# Mutating a minibinder against AlkB

The target is the alpha-ketoglutarate-dependent dioxygenase AlkB from Bradyrhizobium.

Target sequence: MRRAEPIPGWLAEIVANVETFGGPGVRIQQILCTEYGVGVGIGWHRDKSHFDEIFGLSLGSTCKLRFRKRGAGENWDRATIDAEPQSLYMMTGASRRIWEHSIPAVEAPRYSITFRTMIKGPDPRMLA

Starting binder: MEWEEFSIGPEGFRIPRRKISPKLARKLYAAGMLPFALRRFARSEEDRKEIDRLVDEVMKELDKQ

A model of the two together, with the target as the first chain:
Amino acid sequence: MRRAEPIPGWLAEIVANVETFGGPGVRIQQILCTEYGVGVGIGWHRDKSHFDEIFGLSLGSTCKLRFRKRGAGENWDRATIDAEPQSLYMMTGASRRIWEHSIPAVEAPRYSITFRTMIKGPDPRMLA
Amino acid sequence: MEWEEFSIGPEGFRIPRRKISPKLARKLYAAGMLPFALRRFARSEEDRKEIDRLVDEVMKELDKQ
Repeated sequence: MRRAEPIPGWLAEIVANVETFGGPGVRIQQILCTEYGVGVGIGWHRDKSHFDEIFGLSLGSTCKLRFRKRGAGENWDRATIDAEPQSLYMMTGASRRIWEHSIPAVEAPRYSITFRTMIKGPDPRMLA
Repeated sequence: MEWEEFSIGPEGFRIPRRKISPKLARKLYAAGMLPFALRRFARSEEDRKEIDRLVDEVMKELDKQ
């Protein structure tokens, strides 16, 4: 269970950039800073259903961001992008709701900041 | 701000992307990665807390710039 925490002041500028990138009505409510040491990755998943838009900022080294979904029959549809340093990317719609994503073990240190909005509901802390 | 948008996958779903400024990227990298690097040398929970406090002070000062 995760509680909402105040956005640190040093992130204010990038949060403003992210909210502008996302468009009208986007308000970042959760931020996760993650270090990827050599050999570290994240297995296939989708972010939890109470989050809405997901934004990733890639820093340090390039990693592969892999996407998959169930295709025809028992096949998988697959796509991969390179998340280069300084890249801010957005996952909404199919990339957020249908496709899983993963990051293979990195070969050089990487740092990422993930910014998330929440699905509007009766209690902003409903994700806790 | 430079940006690009591309479509990937068989349904053409998109991952909109842009580059942030190099200055902001360096600031965020330094602010984010330095605590992780220093924590590798911490020998106790108190060391980790002290590192966190020092980083917070530096970040507050950088925010004034």

All structures and binding effects here are model predictions, so experiments might show something different.

## 1. Positions 32 and 36

The first design changes glycine 32 to valine and phenylalanine 36 to leucine in the binder's first helix. In its parent, the starting binder, Gly32 grazes target Trp10 and Tyr111, while Phe36 rests on target Glu35 and Tyr111.

This design is predicted to bind more strongly and becomes the new parent. Val32 packs against target Trp10, Cys33, Tyr111 and Ile113, and Leu36 keeps the Tyr111 contact. Valine probably fills hydrophobic space that glycine leaves empty, although either mutation could contribute.

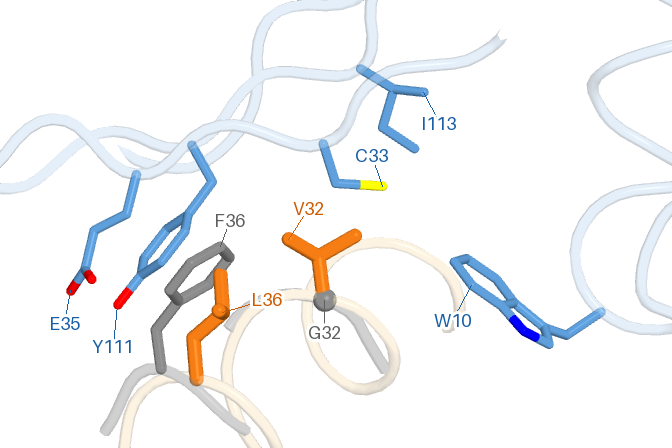
Glycine 32 to valine and phenylalanine 36 to leucine, with old side chains gray, new ones orange, and target residues, including Trp10, Cys33 and Tyr111, blue. In every panel, a dashed line is a polar contact in that particular model; the description keeps to bonds found in a majority of the models.

## 2. Positions 6 and 16

In the binder's long loop, we change phenylalanine 6 to tyrosine and proline 16 to alanine. Phe6 has no stable partner; Pro16 touches target Phe21 and Met90, hydrogen-bonding to the latter's backbone.

The predicted binding outlook is negative, so the parent stays. The binder shifts: Ala16 now pairs with the backbone of target Leu88, and Tyr6 only brushes the surface. Losing proline's rigidity may loosen the loop.

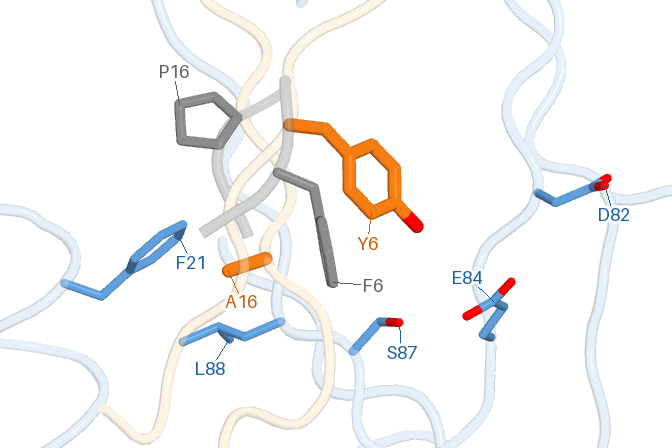
Phenylalanine 6 to tyrosine and proline 16 to alanine near target Phe21, Glu84 and Leu88, with the parent overlaid on the new pose.

## 3. Positions 11 and 52

Next come glutamate 11 to leucine in the loop and aspartate 52 to histidine in the second helix. Glu11 lies against the similarly charged target Asp77, and Asp52 makes no lasting contact.

With these mutations, predicted binding weakens sharply, and both are dropped. The binder cannot be placed reliably, so contacts cannot explain why removing an apparent repulsion fails to help.

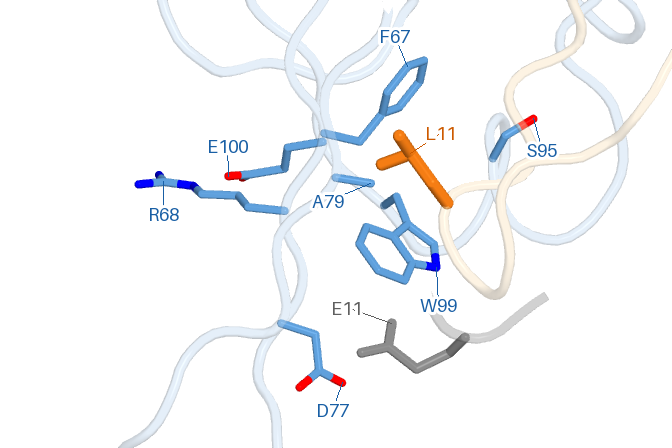
Glutamate 11 to leucine, overlaid on the parent's pose near target Phe67, Asp77 and Trp99.

## 4. Positions 17, 22 and 25

This design combines arginine 17 to tyrosine, proline 22 to leucine and alanine 25 to glutamine. In the loop, Arg17 hydrogen-bonds to the backbone of target Asp82 and touches Tyr89. In the first helix, Pro22 skims target Gln86 and Ala25 rests against it.

For predicted binding, this is a step backward from the parent, which we keep. No dependable pose emerges, leaving the cause open.

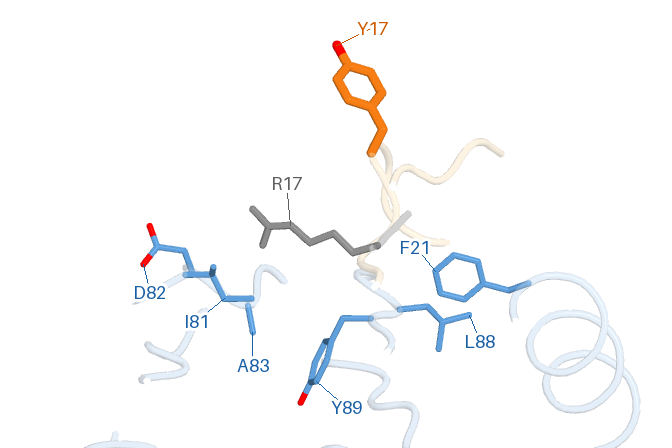
Arginine 17 to tyrosine, overlaid on the parent's pose near target Asp82 and Tyr89.

## 5. Positions 13 and 19

The loop receives phenylalanine 13 to valine and lysine 19 to methionine. Phe13 contacts target Phe67, Ala79, Ser95 and Trp99; Lys19 forms a salt bridge with target Glu84 and touches Gln86.

The pair produces no net change in modelled binding and is not retained. Val13 keeps only target Ser95, while Met19 lies against target Gln86 and Ser87. A new salt bridge between binder Arg40 and target Glu35 may offset the losses.

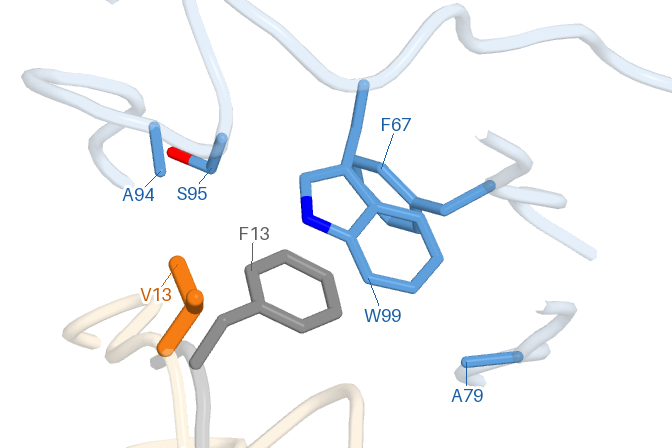
Phenylalanine 13 to valine beside target Phe67, Ser95 and Trp99.

## 6. Positions 7, 19 and 35

Here we change serine 7 to leucine and lysine 19 to phenylalanine in the loop, and proline 35 to tyrosine in the first helix. Only Lys19 has steady partners, target Glu84 and Gln86.

This design is predicted to be a far better binder and becomes the parent. The pose shifts, and Phe19 settles against target Asn17, Val18, Phe21 and Leu88, pairing its backbone with Gln86. Tyr35 meets target Trp10 and Cys33, while Leu7 remains unengaged. Both rings plausibly bury hydrophobic surface, and removing proline may steady the helix, but the contributions cannot be separated.

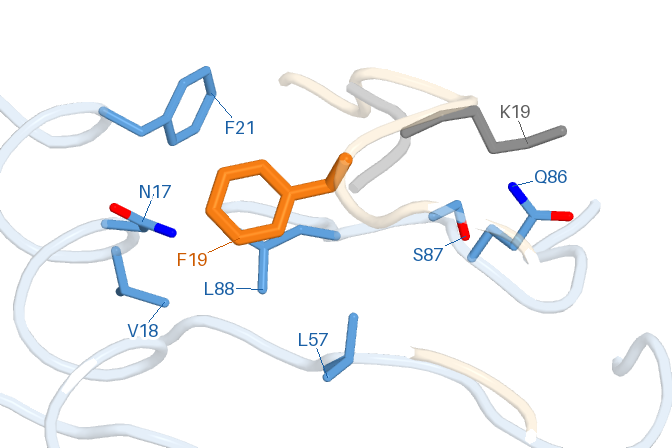
Lysine 19 to phenylalanine among target Asn17, Val18, Phe21 and Leu88.

## 7. Positions 11 and 20

The loop mutations are glutamate 11 to leucine and isoleucine 20 to arginine. Glu11 now makes backbone hydrogen bonds with target Ala94 and Ser95. Ile20 packs against target Leu57 and Gln86, and its backbone bonds to Gln86.

This design is expected to bind far more weakly and is discarded. Leu11 reaches target Phe67, Ala79 and Trp99, but binder Pro10 loses target Phe67 and Ser95, and Arg20 disengages. A charged side chain probably suits the nonpolar site at target Leu57 poorly.

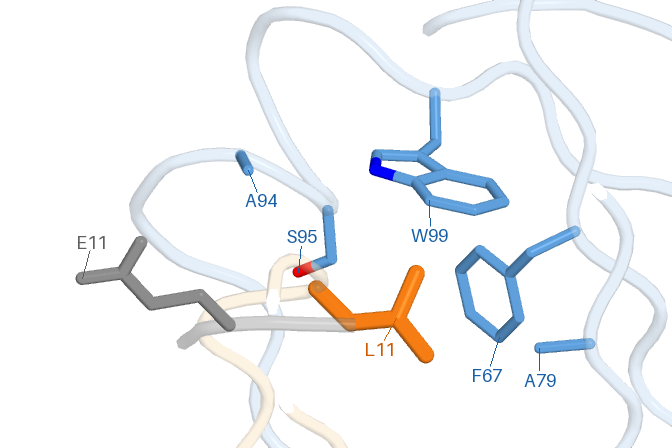
Glutamate 11 to leucine beside target Phe67, Ala79 and Trp99.

## 8. Positions 11 and 13

Glutamate 11 to leucine now accompanies phenylalanine 13 to isoleucine. Glu11 pairs with target Ala94 and Ser95, while Phe13 sits among target Leu65, Phe67, Ile81, Tyr89 and Met91.

The computed outlook for binding is negative, and the parent stands. Ile13 touches target Phe67, Ile81 and Ser95. Leu11 takes over target Phe67, Ser95 and Trp99 from binder Pro10, suggesting that its new packing merely replaces packing the parent already has.

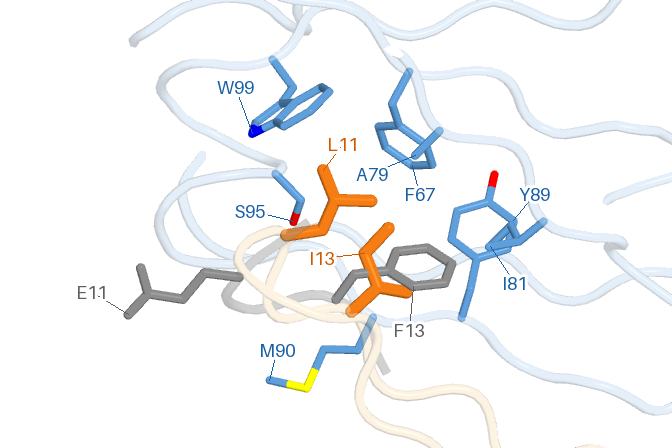
Glutamate 11 to leucine and phenylalanine 13 to isoleucine near target Phe67, Ile81 and Trp99.

## 9. Positions 33 and 52

The helices receive methionine 33 to arginine and aspartate 52 to histidine. Met33 contacts target Tyr111, and Asp52 now contacts target Pro8.

With these applied, modelled binding persists roughly unchanged, so the parent remains. Arg33 still touches target Tyr111, probably because its aliphatic stem can substitute for methionine. His52 keeps target Pro8 and adds Leu127 and a hydrogen bond to Trp10, without evident benefit.

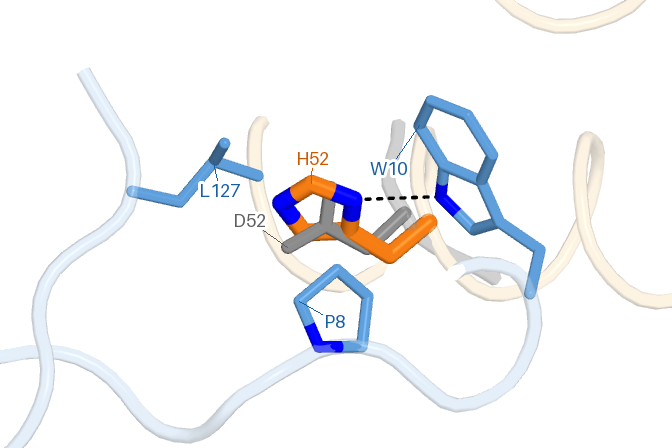
Aspartate 52 to histidine beside target Pro8, Trp10 and Leu127.

## 10. Positions 17 and 20

In the loop, we change arginine 17 to asparagine and isoleucine 20 to glutamine. Arg17 bonds to the backbone of target Asp82 and forms a salt bridge with Glu84; Ile20 holds target Leu57 and Gln86.

In predicted binding, this is a step backward, and we keep the parent. Neither new residue finds a stable partner, and binder Phe19 loses target Val18 and Phe21. Asparagine lacks arginine's reach and charge, and glutamine is more polar than isoleucine, so either could be responsible.

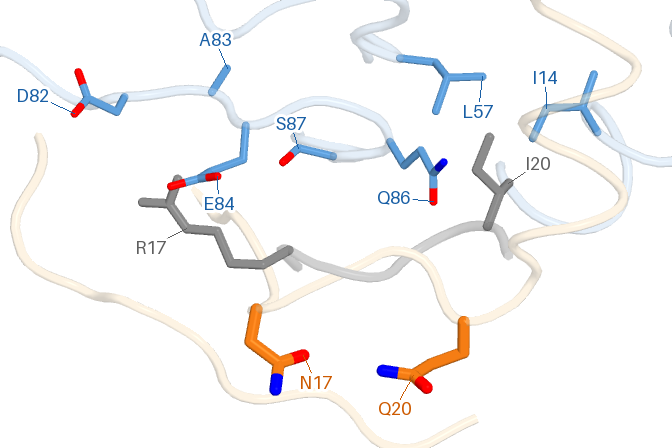
Arginine 17 to asparagine and isoleucine 20 to glutamine near target Leu57, Asp82, Glu84 and Gln86.

## 11. Positions 14, 15 and 20

This loop design combines arginine 14 to threonine, isoleucine 15 to methionine and isoleucine 20 to tyrosine. Arg14 contacts target Phe21 and Met90, Ile15 contacts target Ile81, Ala83, Ser87 and Tyr89, and Ile20 contacts target Leu57 and Gln86.

Together they produce a large loss in computed binding and are dropped. Thr14 and Met15 preserve their predecessors' contacts. Tyr20 still packs but loses the hydrogen bonds to target Gln86, and binder Pro16 and Arg17 also lose hydrogen bonds. The bulky ring may push the loop out of alignment.

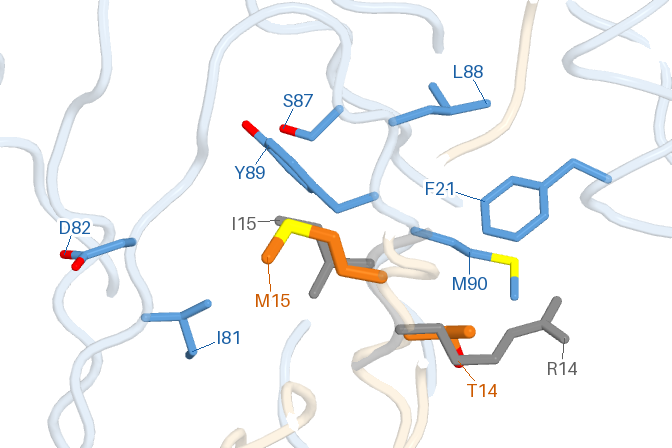
Arginine 14 to threonine and isoleucine 15 to methionine near target Phe21, Ile81, Tyr89 and Met90.

## 12. Positions 13, 22 and 56

We change phenylalanine 13 to leucine, proline 22 to alanine and aspartate 56 to glutamate. Phe13 occupies the hydrophobic patch around target Phe67, and Pro22 touches target Gln86. Asp56, in the second helix, touches target Gly9 and bonds to Trp10's backbone.

This design is predicted to bind about as well as the parent, which stays. Leu13 keeps target Phe67 and bonds through its backbone to Ser95, Ala22 grazes target Gln86, and Glu56 rests on target Trp10. New packing elsewhere, including binder Phe6 on target Ile81, may compensate for the lost ring.

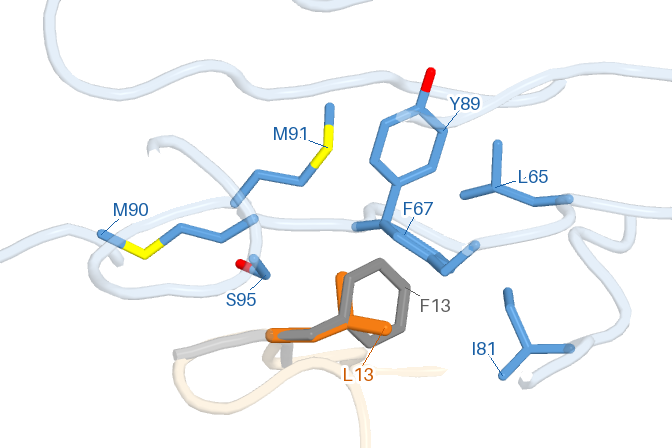
Phenylalanine 13 to leucine among target Leu65, Phe67, Tyr89 and Ser95.

## 13. Positions 10, 18 and 56

The mutations are proline 10 to methionine, arginine 18 to aspartate and aspartate 56 to methionine. In the loop, Pro10 covers target Phe67, Ser95 and Trp99, while Arg18 brushes target Gln86. Asp56 meets target Gly9 and Trp10.

Modelled binding is about as strong as the parent's, and none is carried forward. All three keep the same partners, though Met56 lacks aspartate's hydrogen bond. Methionine apparently matches proline's nonpolar packing, and position 18 may be too peripheral for charge reversal to matter.

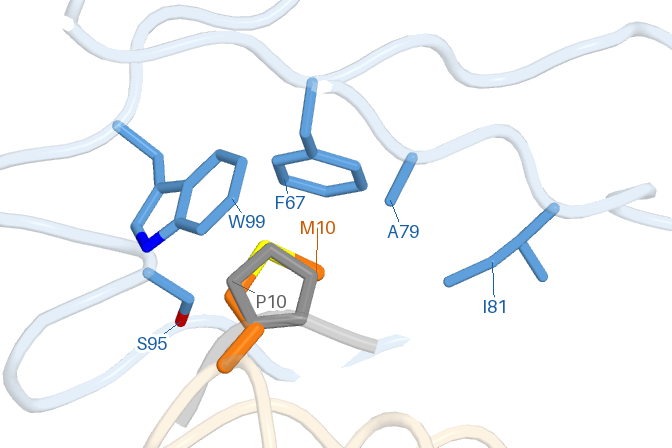
Proline 10 to methionine beside target Phe67, Ser95 and Trp99.

## 14. Positions 17, 28 and 29

Arginine 17 to lysine joins two mutations in the first helix, leucine 28 to methionine and tyrosine 29 to asparagine. Arg17 engages target Asp82 and Glu84, Leu28 touches target Ile14 and Leu59, and Tyr29 covers target Leu59, Gly60 and Tyr111.

The predicted effect on binding is negative, so the parent stays. Lys17 disengages, Met28 moves onto target Trp10, Ile14 and Leu57, and Asn29 keeps only target Leu59. Lost aromatic packing and a looser loop are both plausible causes.

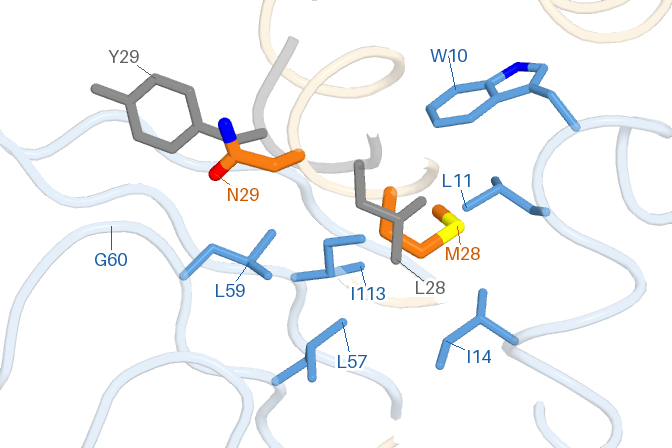
Leucine 28 to methionine and tyrosine 29 to asparagine near target Trp10, Ile14, Leu59 and Gly60.

## 15. Positions 11 and 20

Now we pair glutamate 11 to tryptophan with isoleucine 20 to arginine. Glu11 bonds to target Ala94 and Ser95, and Ile20 sits against target Leu57 and Gln86.

With this pair, binding is expected to weaken greatly, and the design is set aside. Trp11 keeps the backbone bonds and covers target Phe67, Ala79, Ser95 and Trp99, but binder Pro10 loses its contacts and Arg20 again has no steady partner. The larger ring seems unable to repay those losses.

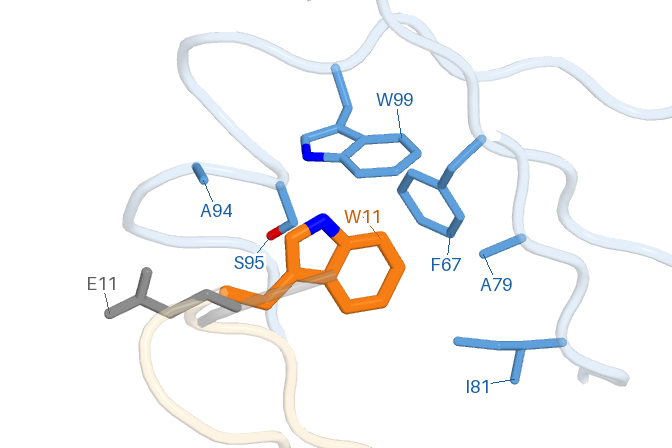
Glutamate 11 to tryptophan beside target Phe67, Ala79, Ser95 and Trp99.

## 16. Positions 19 and 36

We change phenylalanine 19 to glutamate and leucine 36 to proline. Phe19 packs against target Asn17, Val18, Phe21 and Leu88; Leu36 meets target Cys33, Thr34, Glu35 and Tyr111.

For computed binding, this is a large step backward, and neither is kept. The binder shifts, Glu19 makes only a hydrogen bond to target Gln86, and Pro36 loses contact. A carboxylate probably suits the largely hydrophobic patch poorly, while proline may distort the first helix.

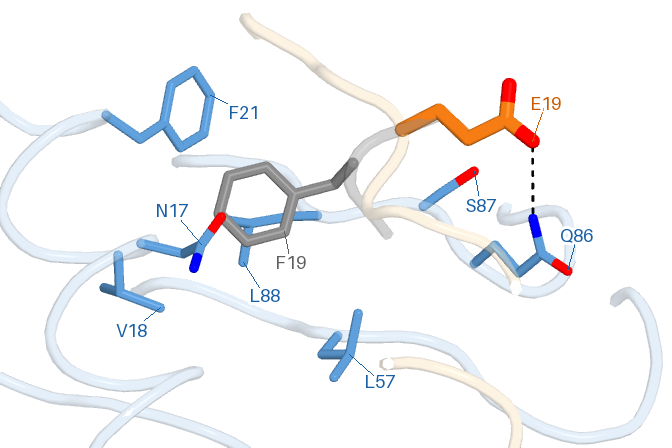
Phenylalanine 19 to glutamate near target Val18, Phe21, Gln86 and Leu88.

## 17. Positions 15 and 59

This design changes isoleucine 15 to tyrosine in the loop and methionine 59 to glycine in the second helix. Ile15 touches target Ile81, Ala83, Ser87 and Tyr89; Met59 touches target Trp10.

The pair produces no net change in predicted binding and is not adopted. Tyr15 keeps the packing and adds hydrogen bonds to target Asp82, Glu84 and Ser87. Gly59 loses contact, and binder Arg17 gives up its bond to target Asp82, so gains and losses may cancel.

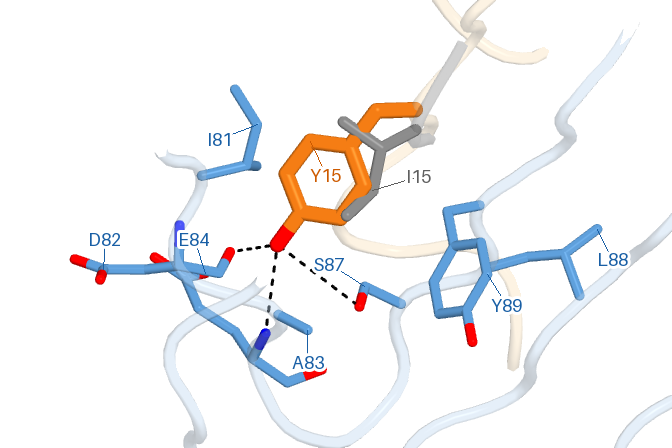
Isoleucine 15 to tyrosine among target Ile81, Asp82, Glu84, Ser87 and Tyr89.

## What this target wants from a binder

Design 6 is the best overall, with predicted binding far stronger than the starting binder's. It carries serine 7 to leucine, lysine 19 to phenylalanine, glycine 32 to valine, proline 35 to tyrosine and phenylalanine 36 to leucine.

Final binder: MEWEEFLIGPEGFRIPRRFISPKLARKLYAAVMLYLALRRFARSEEDRKEIDRLVDEVMKELDKQ

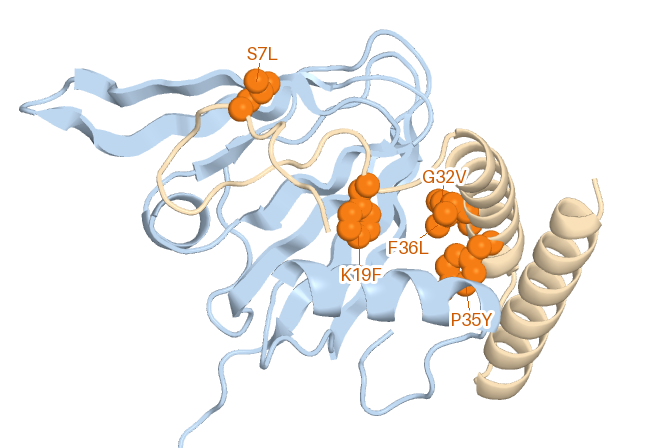
The final complex, with the target pale blue, the binder pale orange and side chains that differ from the start as orange spheres.

The predictions favor a binder loop that hydrogen-bonds along the target backbone at Gln86, Leu88 and Met90, supported by hydrophobic side chains. These include an aromatic residue at binder position 19, facing target Val18, Phe21 and Leu88, and isoleucine at 20, facing target Leu57. Arginine is favored at 17, within reach of target Glu84.

In the first helix, they favor nonpolar or aromatic residues, namely binder Leu28, Tyr29, Val32, Tyr35 and Leu36, covering target Trp10, Cys33, Leu59 and Tyr111. Binder positions 10, 13, 15, 18, 33 and 56 appear more tolerant. Because every design combines mutations, all these assignments are inferences.

The predictions argue against polar or bulky residues at binder position 20, negative charge at 19, proline at 36, and large hydrophobic residues at 11, which seem to displace binder Pro10. They favor adding packing where it leaves the loop's backbone paired with the target.